Designing a binder for a DUF3168 domain protein: what does each side chain do?

How do we hold on to a surface that is greasy and charged at once? Our target is a DUF3168 domain-containing protein from Rikenellaceae. At the chosen site, W26, Y31, F32, P36 and V37 offer rings and hydrophobic surface, while K10, R20, R33 and R38 bring positive charge close by. Strand residues such as Y21 add polar groups that want hydrogen-bond partners. A binder must cover the first kind of surface without leaving the second unsatisfied.

Nothing here has been measured: the structures and the binding outcomes alike are computed predictions.

The target sequence: MIKDALIAVKTALQNVSALRYSGEDWGQLDYFRQVPVRFPCALVEVEQVTYSDNSRRCQQGVALLTVRIADNRIFNGSFQSPASEEEFAMYDLLQTIYATLQGLSGTTFSPLTRRNLIRVRRDDSIREFRMSFEFAFTDNDASSKR

Our binder is a 90-residue helical minibinder, and its helices 2, 3 and 4 supply most of the contacts. We change it step by step, always comparing with the best design so far, the parent sequence.

The starting binder: SELFERVKEVFENMTVEQLFRVLDELAKRAKSEEEAQRKLEQAGLLYQLVGDPVAKDNEEAFFARAADYFDSEEELEELVDEVAELLAEQ

Predicted starting complex, target first:
Amino acid sequence: MIKDALIAVKTALQNVSALRYSGEDWGQLDYFRQVPVRFPCALVEVEQVTYSDNSRRCQQGVALLTVRIADNRIFNGSFQSPASEEEFAMYDLLQTIYATLQGLSGTTFSPLTRRNLIRVRRDDSIREFRMSFEFAFTDNDASSKR
Amino acid sequence: SELFERVKEVFENMTVEQLFRVLDELAKRAKSEEEAQRKLEQAGLLYQLVGDPVAKDNEEAFFARAADYFDSEEELEELVDEVAELLAEQ
């Protein structure tokens, strides 16, 4: 269910040709002086799952899947052009990722629906956005163990 | 293949903390910032791939994703050997 959704999302992101790196978020952007990814990149995690009971041994889950989307803007000199195709390319990338993931579904999870886009302020040259998607699933595995 | 199994042997049981130390050492030992960044990108990719639900058990998919990061299988093997050596020093 969660695993199936993660596989589907990671597989779909491999088809986004603008991405130079994509995969599971294990802190690539947070814990290193030199960041071990190529840019632009997309990092995926399921941040939260909220469960409710359908019955004593059957639950509904609603998951928040977050994609961290980043590029690295390195100034090479004393002056940067105010009109940059690279700046607009990031917003095109955000829209491509949205279009790739919105409505993505499988047999074990409901279609992904975008819920949020946040610009994350950083103190380095990395520009980061977080795009969050919601999906739902049913977990009956506790009823089958009897 | 032997190379695929070697990569998994070195990376699959590494914790994120061990990876931090390995990446720091790769950067310190590199002869330039460019070499350091290349090795960090390479090691970060291999760590990602050995844990990836698609690539970890599909050698063809694994090396297709790795191909853009390395000029040859020899370079890949040299990086893996360097990482293994750094892990052994911890």

Begin with the binder's D68 on helix 4. Its side chain forms salt bridges with the target's R20 and R38, and its backbone hydrogen-bonds to R38. On helix 3, E33 only grazes Q34. If we mutate E to K at position 33 and D to F at position 68, do we lose affinity? Yes, predicted affinity falls by a large margin. The model finds no reliable placement for this variant, so we have no new contacts to read. A bulky, hydrophobic ring among arginines may be part of the trouble, but the two mutations are not separated. The parent sequence stays.

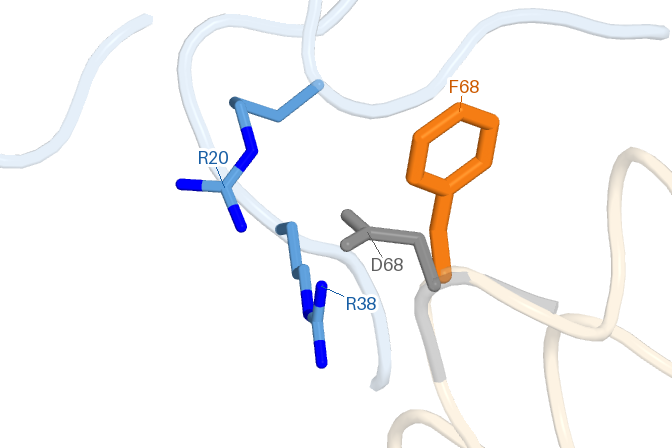
D68F, with the old side chain gray, the new one orange and the target's R20 and R38 blue, laid onto the earlier design's pose. Each close-up shows one of several predicted models, with close polar atoms joined by dashes; the description keeps to bonds found in a majority of the models.

Now keep the acid at 68 but lengthen it, D to E, and change L to M at position 45, a helix 3 residue that just reaches Y21. Could you let me know, if it isn't too much trouble, whether this pair is likely to hurt the interaction with the target? No, the interaction is predicted to stay about the same. M45 now rests against Y21. E68 keeps the backbone hydrogen bond to R38 but not the salt bridges, and the binder's R65 loses its hydrogen bond to Q14. Perhaps the gain and the losses roughly cancel. The variant is not carried forward.

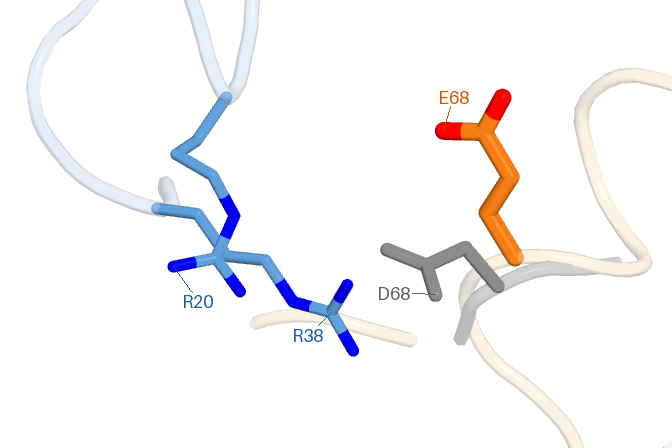
D68E beside the target's R20 and R38.

Next door sits Y69, whose side chain hydrogen-bonds to the backbone of R20 and lies against R38. In terms of binding, is the variant with Y to F at position 69 and E to Y at position 33 an improvement or a regression over the parent sequence? A regression, and a large one by prediction. No trustworthy pose emerges. F69 lacks the hydroxyl that tyrosine uses for hydrogen bonding, which may matter, though Y33 could share the blame. The parent sequence stands.

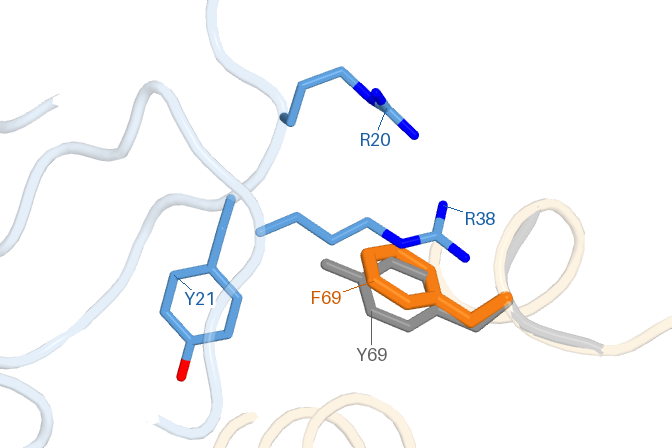
Y69F near the target's R20, Y21 and R38, laid onto the earlier design's pose.

What if Y to F at position 69 comes with a different partner, A to I at position 36? A36 is a small helix 3 residue that skims Q34. Compared with the parent sequence, has binding to the target improved? No, it is predicted to decline sharply, and the pose is too uncertain to interpret. The missing hydroxyl is a suspect here too, but so is the added bulk at 36. We keep the parent sequence.

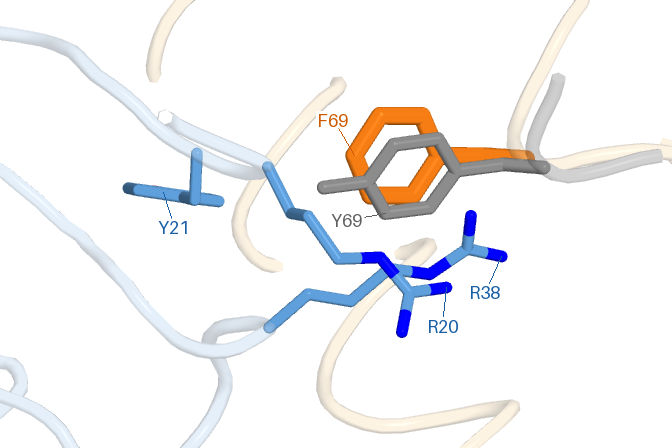
Y69F near the target's R20, Y21 and R38.

Turn to the middle of helix 3. The side chain of Q37 hydrogen-bonds to the backbone of V35, and Y47 lies against W26. Would you be able to tell me whether Q to F at position 37 together with Y to M at position 47 damages the interface? Yes, predicted binding suffers badly. The model cannot settle on a pose. Phenylalanine has no polar side-chain group to replace glutamine's hydrogen bond, and methionine has no ring to offer W26; either loss could contribute. Neither mutation is kept.

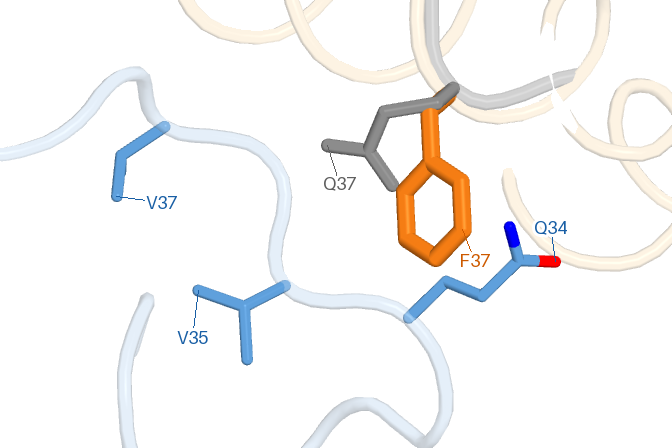
Q37F near the target's Q34, V35 and V37, laid onto the earlier design's pose.

L40, also on helix 3, covers Q34 and P36, with A36 one turn before it. If we enlarge both, A to L at position 36 and L to F at position 40, do we lose affinity? Yes, the predicted loss is large. No dependable contacts can be listed. Extra bulk may crowd this stretch, though we cannot say at which position. The parent sequence is unchanged.

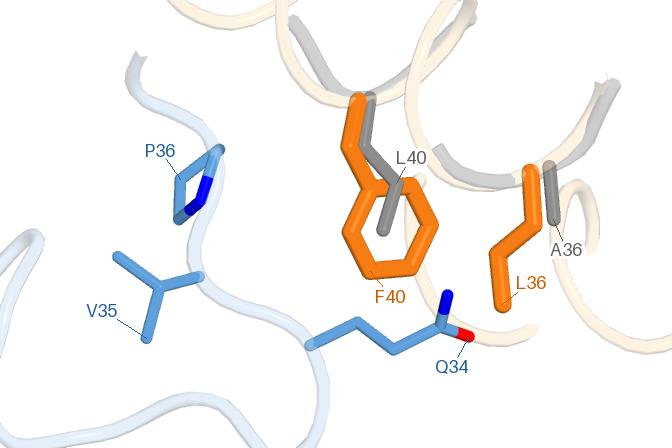
A36L and L40F near the target's Q34, V35 and P36, laid onto the earlier design's pose.

P53, in the loop after helix 3, rests against I7, and Y69 still holds R20 and R38. Is changing P to Q at position 53 and Y to Q at position 69 likely to hurt the interaction? Yes, it is expected to hurt it plainly. The pose is not reliable enough to show what replaces the old contacts. Glutamine is polar, a poorer match for I7 than proline, and it lacks tyrosine's ring. The two effects remain tangled, and the parent sequence stays.

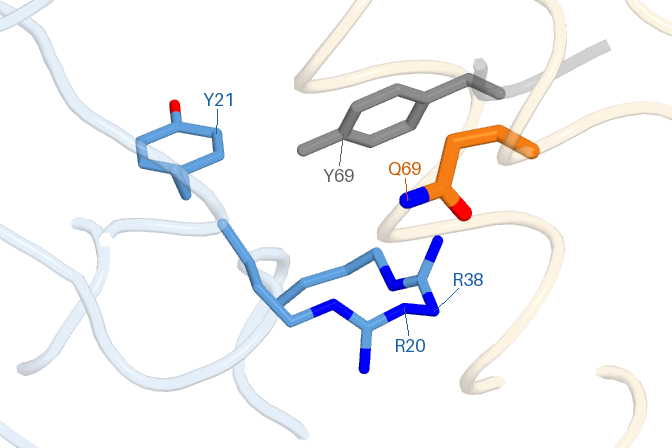
Y69Q near the target's R20, Y21 and R38.

Back on helix 3, G44 makes glancing contact with Y21, W26 and P36. Q48 hydrogen-bonds to Y21, W26 and Q28 and touches Y21 and G23. Is the variant with G to A at position 44 and Q to D at position 48 an improvement or a regression? An improvement, and a large one by prediction. A44 now sits against W26 and P36. D48 keeps its hydrogen bonds to Y21 and W26 but drops the one to Q28. E41 gains V37, the binder's R38 no longer crowds the target's R38 with like charge, and D68 gives up its salt bridge with R20. Alanine's added methyl probably helps cover the hydrophobic patch, though D48 may deserve credit too. Both mutations enter the parent sequence.

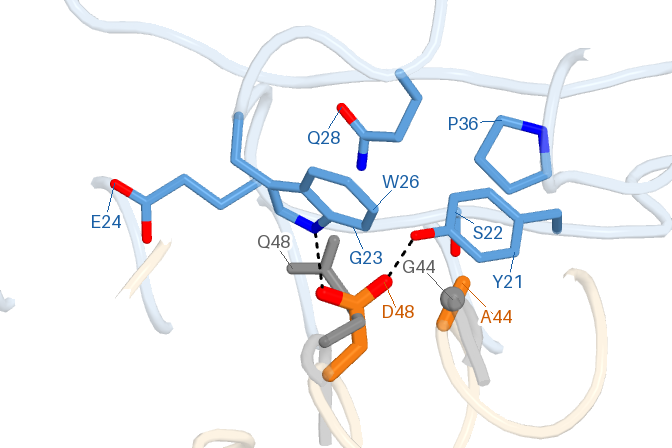
G44A and Q48D among the target's Y21, S22, G23, E24, W26, Q28 and P36.

In this new parent sequence, D68 keeps its backbone hydrogen bond to R38, while Y69 bonds to the backbone of R20 and covers R38. Has binding improved once D becomes Q at position 68 and Y becomes D at position 69? No, binding is predicted to decline. Q68 retains the backbone bond, and D69 even gains a salt bridge with R38. Yet the bond to R20 is gone, as is one from the backbone of E33 to Q34. The new charge pair apparently doesn't make up for losing tyrosine's ring and hydroxyl. Neither mutation is kept.

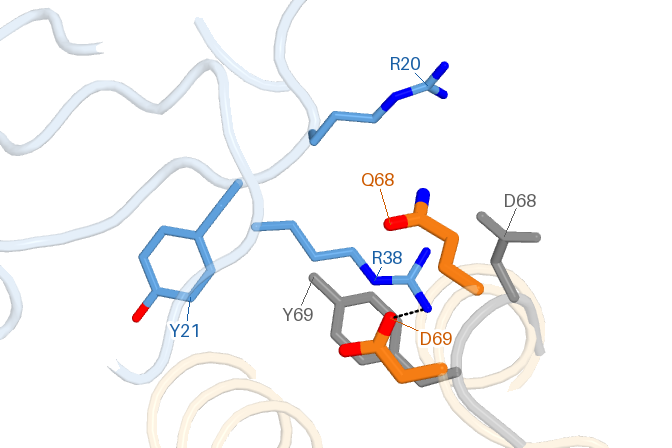
D68Q and Y69D near the target's R20, Y21 and R38.

A44 covers W26 and P36, and V54, in the loop after helix 3, brushes T11. Does changing A to N at position 44 and V to L at position 54 damage the interface? No, it likely benefits binding, according to the prediction. N44 hydrogen-bonds to Y21 and Q28 and still touches P36, but leaves W26, which V16 now covers. L54 reaches I7 and T11. D48 and D52 form salt bridges with K10, while D48 loses its bonds to Y21 and W26, and R65 its bond to Q14. Leucine's larger hydrophobic side chain plausibly helps, but N44 came with it. Both mutations are carried forward.

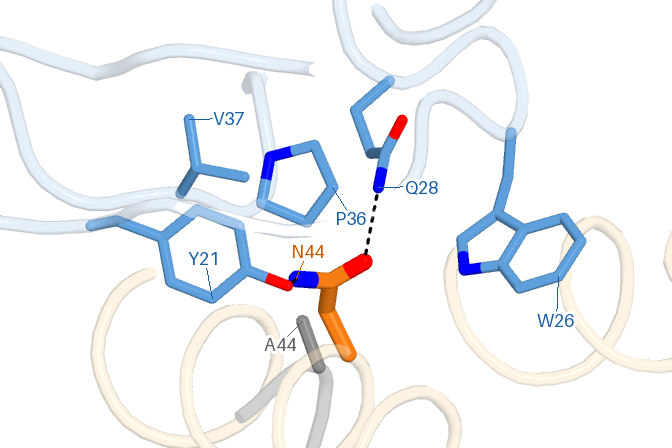
A44N near the target's Y21, W26, Q28, P36 and V37.

Now Y47 lies against W26, and L54 against I7 and T11. If we make Y to D at position 47 and L to V at position 54, do we lose affinity? Yes, a great deal, by prediction, and no firm pose is left to inspect. A small charged group is a poor substitute for an aromatic ring beside tryptophan, which may explain much of it. The parent sequence stays.

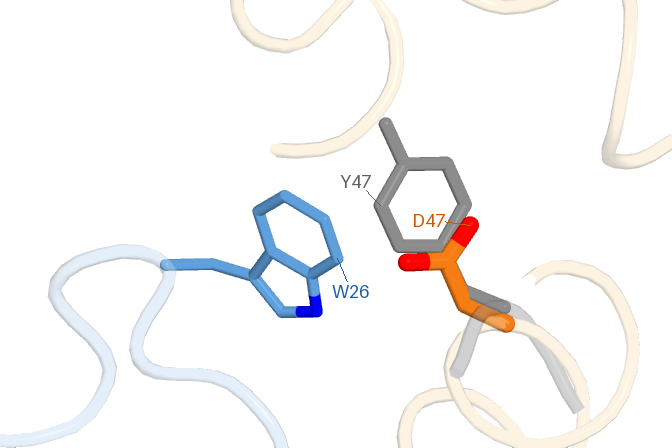
Y47D beside the target's W26, laid onto the earlier design's pose.

On helix 2, the binder's F20 covers W26, Y31 and F32. N44 holds its bonds to Y21 and Q28 and touches P36. Are F to R at position 20 and N to A at position 44 likely to hurt the interaction? No, the pair should actually help, the model predicts. The new R20 of the binder touches only F32, while A44 returns to W26 and P36. L19 gains F32, and D48 regains its hydrogen bonds to Y21 and W26 but gives up K10. V16 leaves W26, and E33 loses its backbone bond to Q34. The contacts don't tell us which mutation earns the credit. Both join the parent sequence, so position 44 is alanine once more.

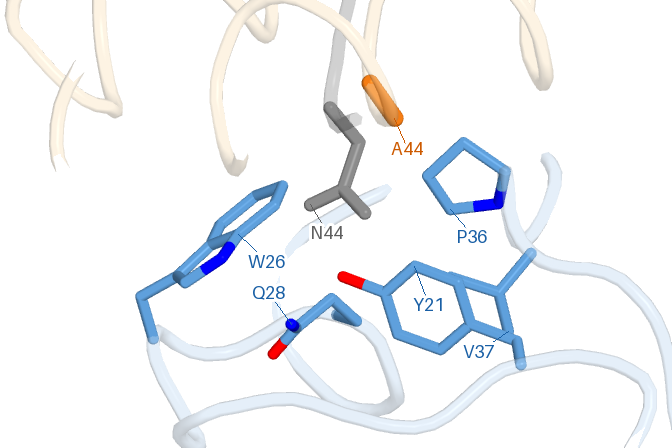
N44A near the target's Y21, W26, Q28, P36 and V37.

L19, on helix 2, covers W26 and F32, whereas L79, on helix 5, has no steady contact with the target. Is the variant with L to F at position 19 and L to A at position 79 an improvement or a regression? A regression, predicted to be plain rather than drastic. F19 touches the same two residues, and A79 still touches none. The contacts don't explain the decline. We keep both leucines.

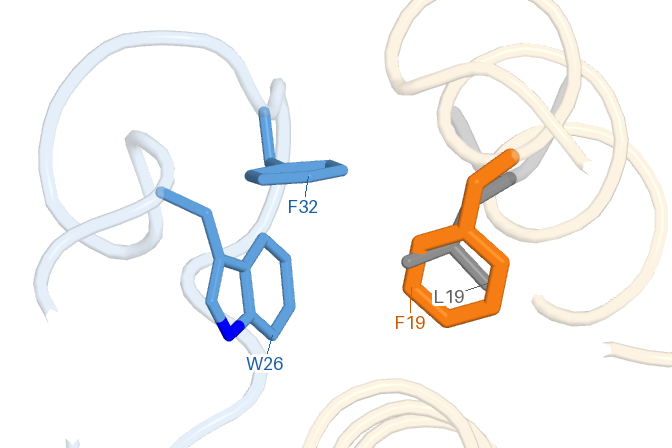
L19F near the target's W26 and F32.

By now Q37 hydrogen-bonds to Q34 and to the backbone of V35, and touches F75; Y69 lies against R38. With Q to V at position 37 and Y to E at position 69, has binding improved? No, it is predicted to decline sharply. V37 of the binder merely grazes Q34. E69 forms a salt bridge with R38, but L40 loses P36, E41 loses the target's V37, and D48 loses its bond to Y21. Valine cannot make glutamine's side-chain hydrogen bonds, a likely part of the cost. The parent sequence remains.

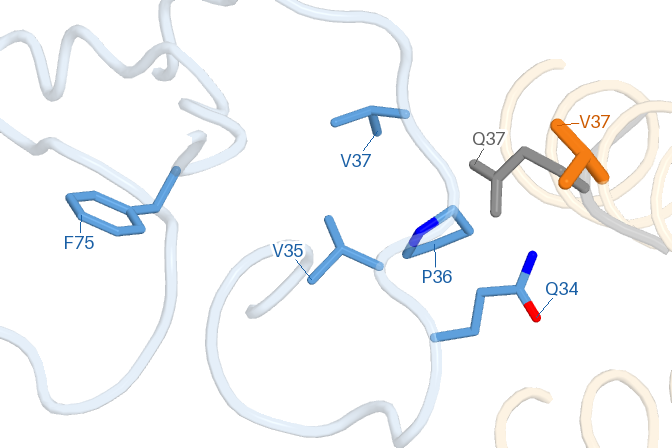
Q37V near the target's Q34, V35, P36, V37 and F75.

E41, on helix 3, touches V37 and R38 and forms a salt bridge with R38, which Y69 also covers. Do E to P at position 41 and Y to R at position 69 damage the interface? Yes, predicted binding suffers greatly, and the model offers no confident view of the contacts. The pair removes a negative charge and adds a positive one near an arginine, so repulsion is a reasonable suspicion. Neither mutation is kept.

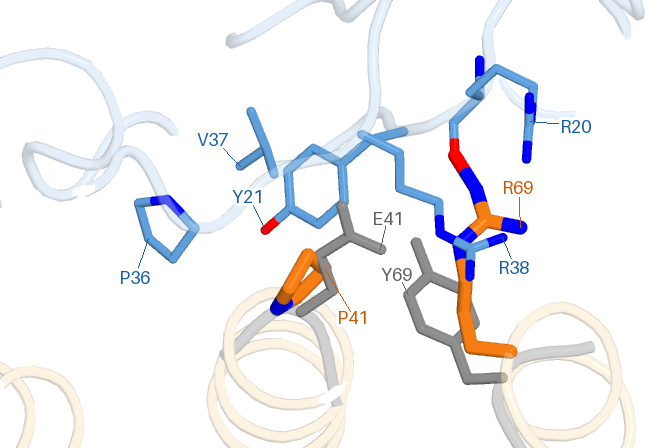
E41P and Y69R near the target's R20, Y21, P36, V37 and R38.

D48 hydrogen-bonds to Y21 and W26 and rests against W26, while L54 lies along K10. If we change D to S at position 48 and L to V at position 54, do we lose affinity? Yes, predicted affinity falls, though not drastically. S48 keeps both hydrogen bonds but not the contact with W26, and V54 just grazes I7. Two smaller side chains seem to cover less of the target. The parent sequence holds.

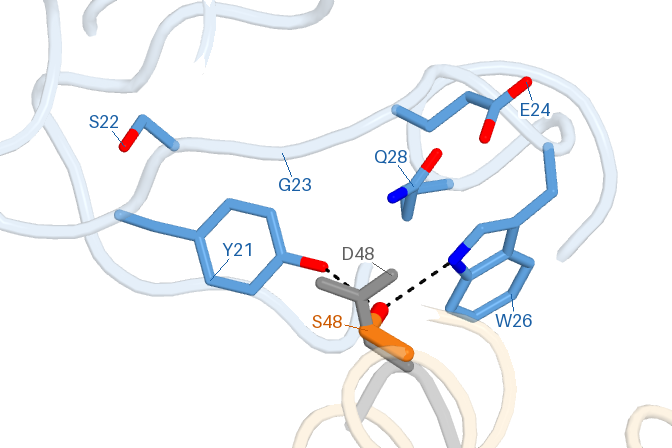
D48S near the target's Y21, S22, G23, E24, W26 and Q28.

The binder's R20 touches F32, and A44 covers W26 and P36. Would R to F at position 20 and A to V at position 44 be likely to hurt the interaction? Yes, very much so, by prediction. Yet look at the contacts: F20 reaches W26, Y31 and F32, and V44 reaches Y21, W26 and P36. E33 regains its backbone bond to Q34, D48 touches Y21, and L54 touches T11. Against that, L19 loses F32, D48 loses its contact with W26, and D52 loses its salt bridge with K10. The contacts alone don't account for so large a drop. Both mutations are dropped.

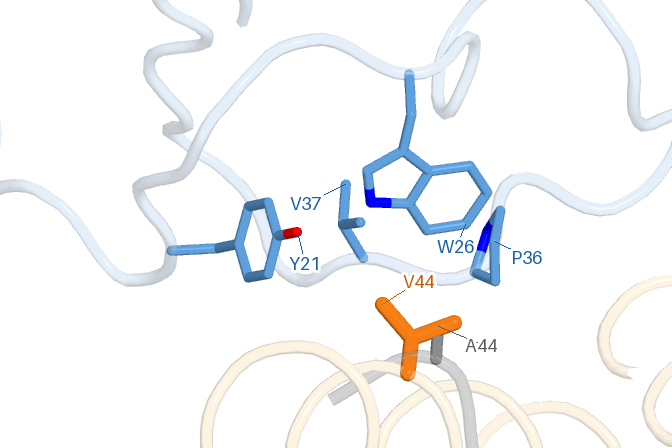
A44V near the target's Y21, W26, P36 and V37.

Y47 lies against W26, and D68 meets R38 through both a salt bridge and a backbone hydrogen bond. Is the variant with Y to F at position 47 and D to G at position 68 better or worse than the parent sequence? Neither; it is predicted to perform on par. F47 still covers W26, and G68 keeps the backbone bond while losing the salt bridge. The aromatic ring seems to be what matters at 47, since phenylalanine keeps it. The parent sequence stays as it is.

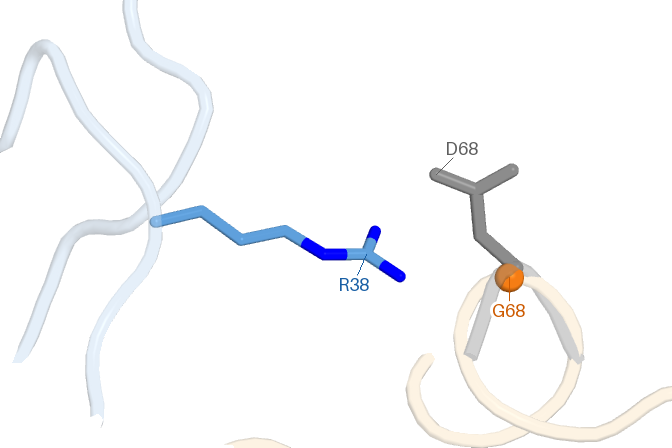
D68G beside the target's R38.

Finally, E41 touches V37 and R38 and pairs with R38's charge, and A44 covers W26 and P36. When E becomes W at position 41 and A becomes W at position 44, has binding improved? No, it is predicted to decline severely. W44 touches Y21, W26, Q28, F32, P36 and V37 and bonds to Y21, and W41 still touches V37 and R38. V16 gains W26, D24 gains R33, and the binder's R20 bonds to the backbone of Y31. But E41's salt bridge disappears, L19 loses W26 and F32, and Y47 loses W26. Such large side chains probably displace neighbors that were already doing useful work.

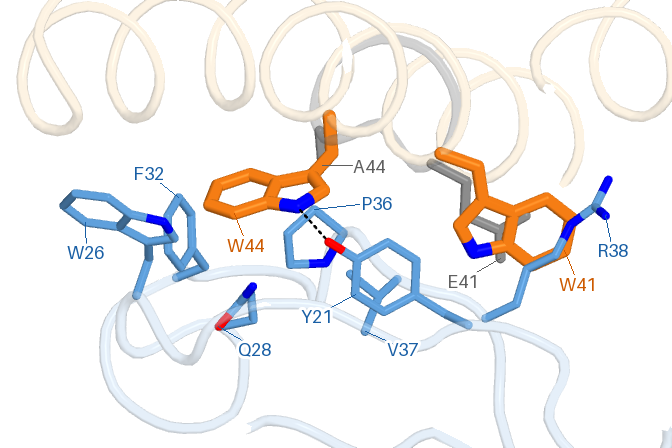
E41W and A44W among the target's Y21, W26, Q28, F32, P36, V37 and R38.

So the best design carries F20R, G44A, Q48D and V54L, and it is predicted to bind far better than the starting one.

The final binder: SELFERVKEVFENMTVEQLRRVLDELAKRAKSEEEAQRKLEQAALLYDLVGDPLAKDNEEAFFARAADYFDSEEELEELVDEVAELLAEQ

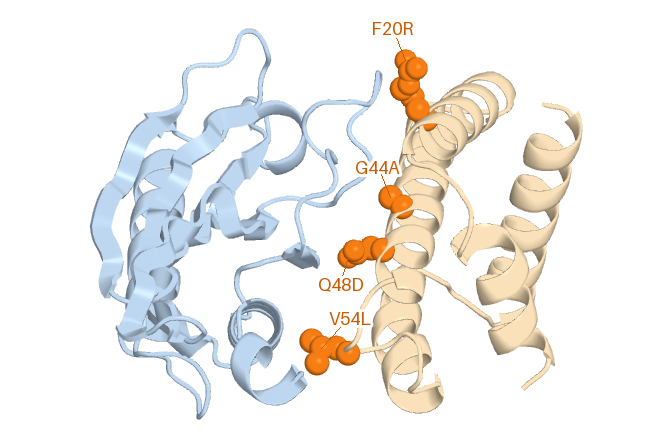
The whole final complex, target pale blue and binder pale orange, with the side chains that differ from the start as orange spheres.

What, then, does this target want from a binder? The predictions favor a snug hydrophobic cover over W26, F32 and P36: leucines at 19, 23 and 40, a small alanine at 44, and an aromatic ring at 47, where phenylalanine serves about as well as tyrosine. Position 44 is best kept free of larger hydrophobic side chains; asparagine was tolerated in one improved variant, but valine and tryptophan accompanied large losses.

Around that cover, they favor polar and acidic groups: glutamine at 37 for Q34 and the backbone of V35, glutamate at 41 for R38, and aspartate at 48 for Y21 and W26. Tyrosine at 69 looks valuable, since every variant that replaces it is predicted to be worse, though a second mutation was always present. Position 68 is more forgiving: glutamate and glycine both held level, so its salt bridge seems dispensable, while phenylalanine appeared only in a variant that fared badly. In the loop, leucine at 54 is favored over valine, and proline at 53 is the safer choice. Arginine at 20 belongs to the best design, though its own share is unproven.

What should we avoid? Extra bulk at 36, lost hydrogen-bonding groups at 37, and lost negative charge at 41 all coincide with large predicted declines. Above all, don't simply count contacts: some variants that touched more of the target were still predicted to bind far worse.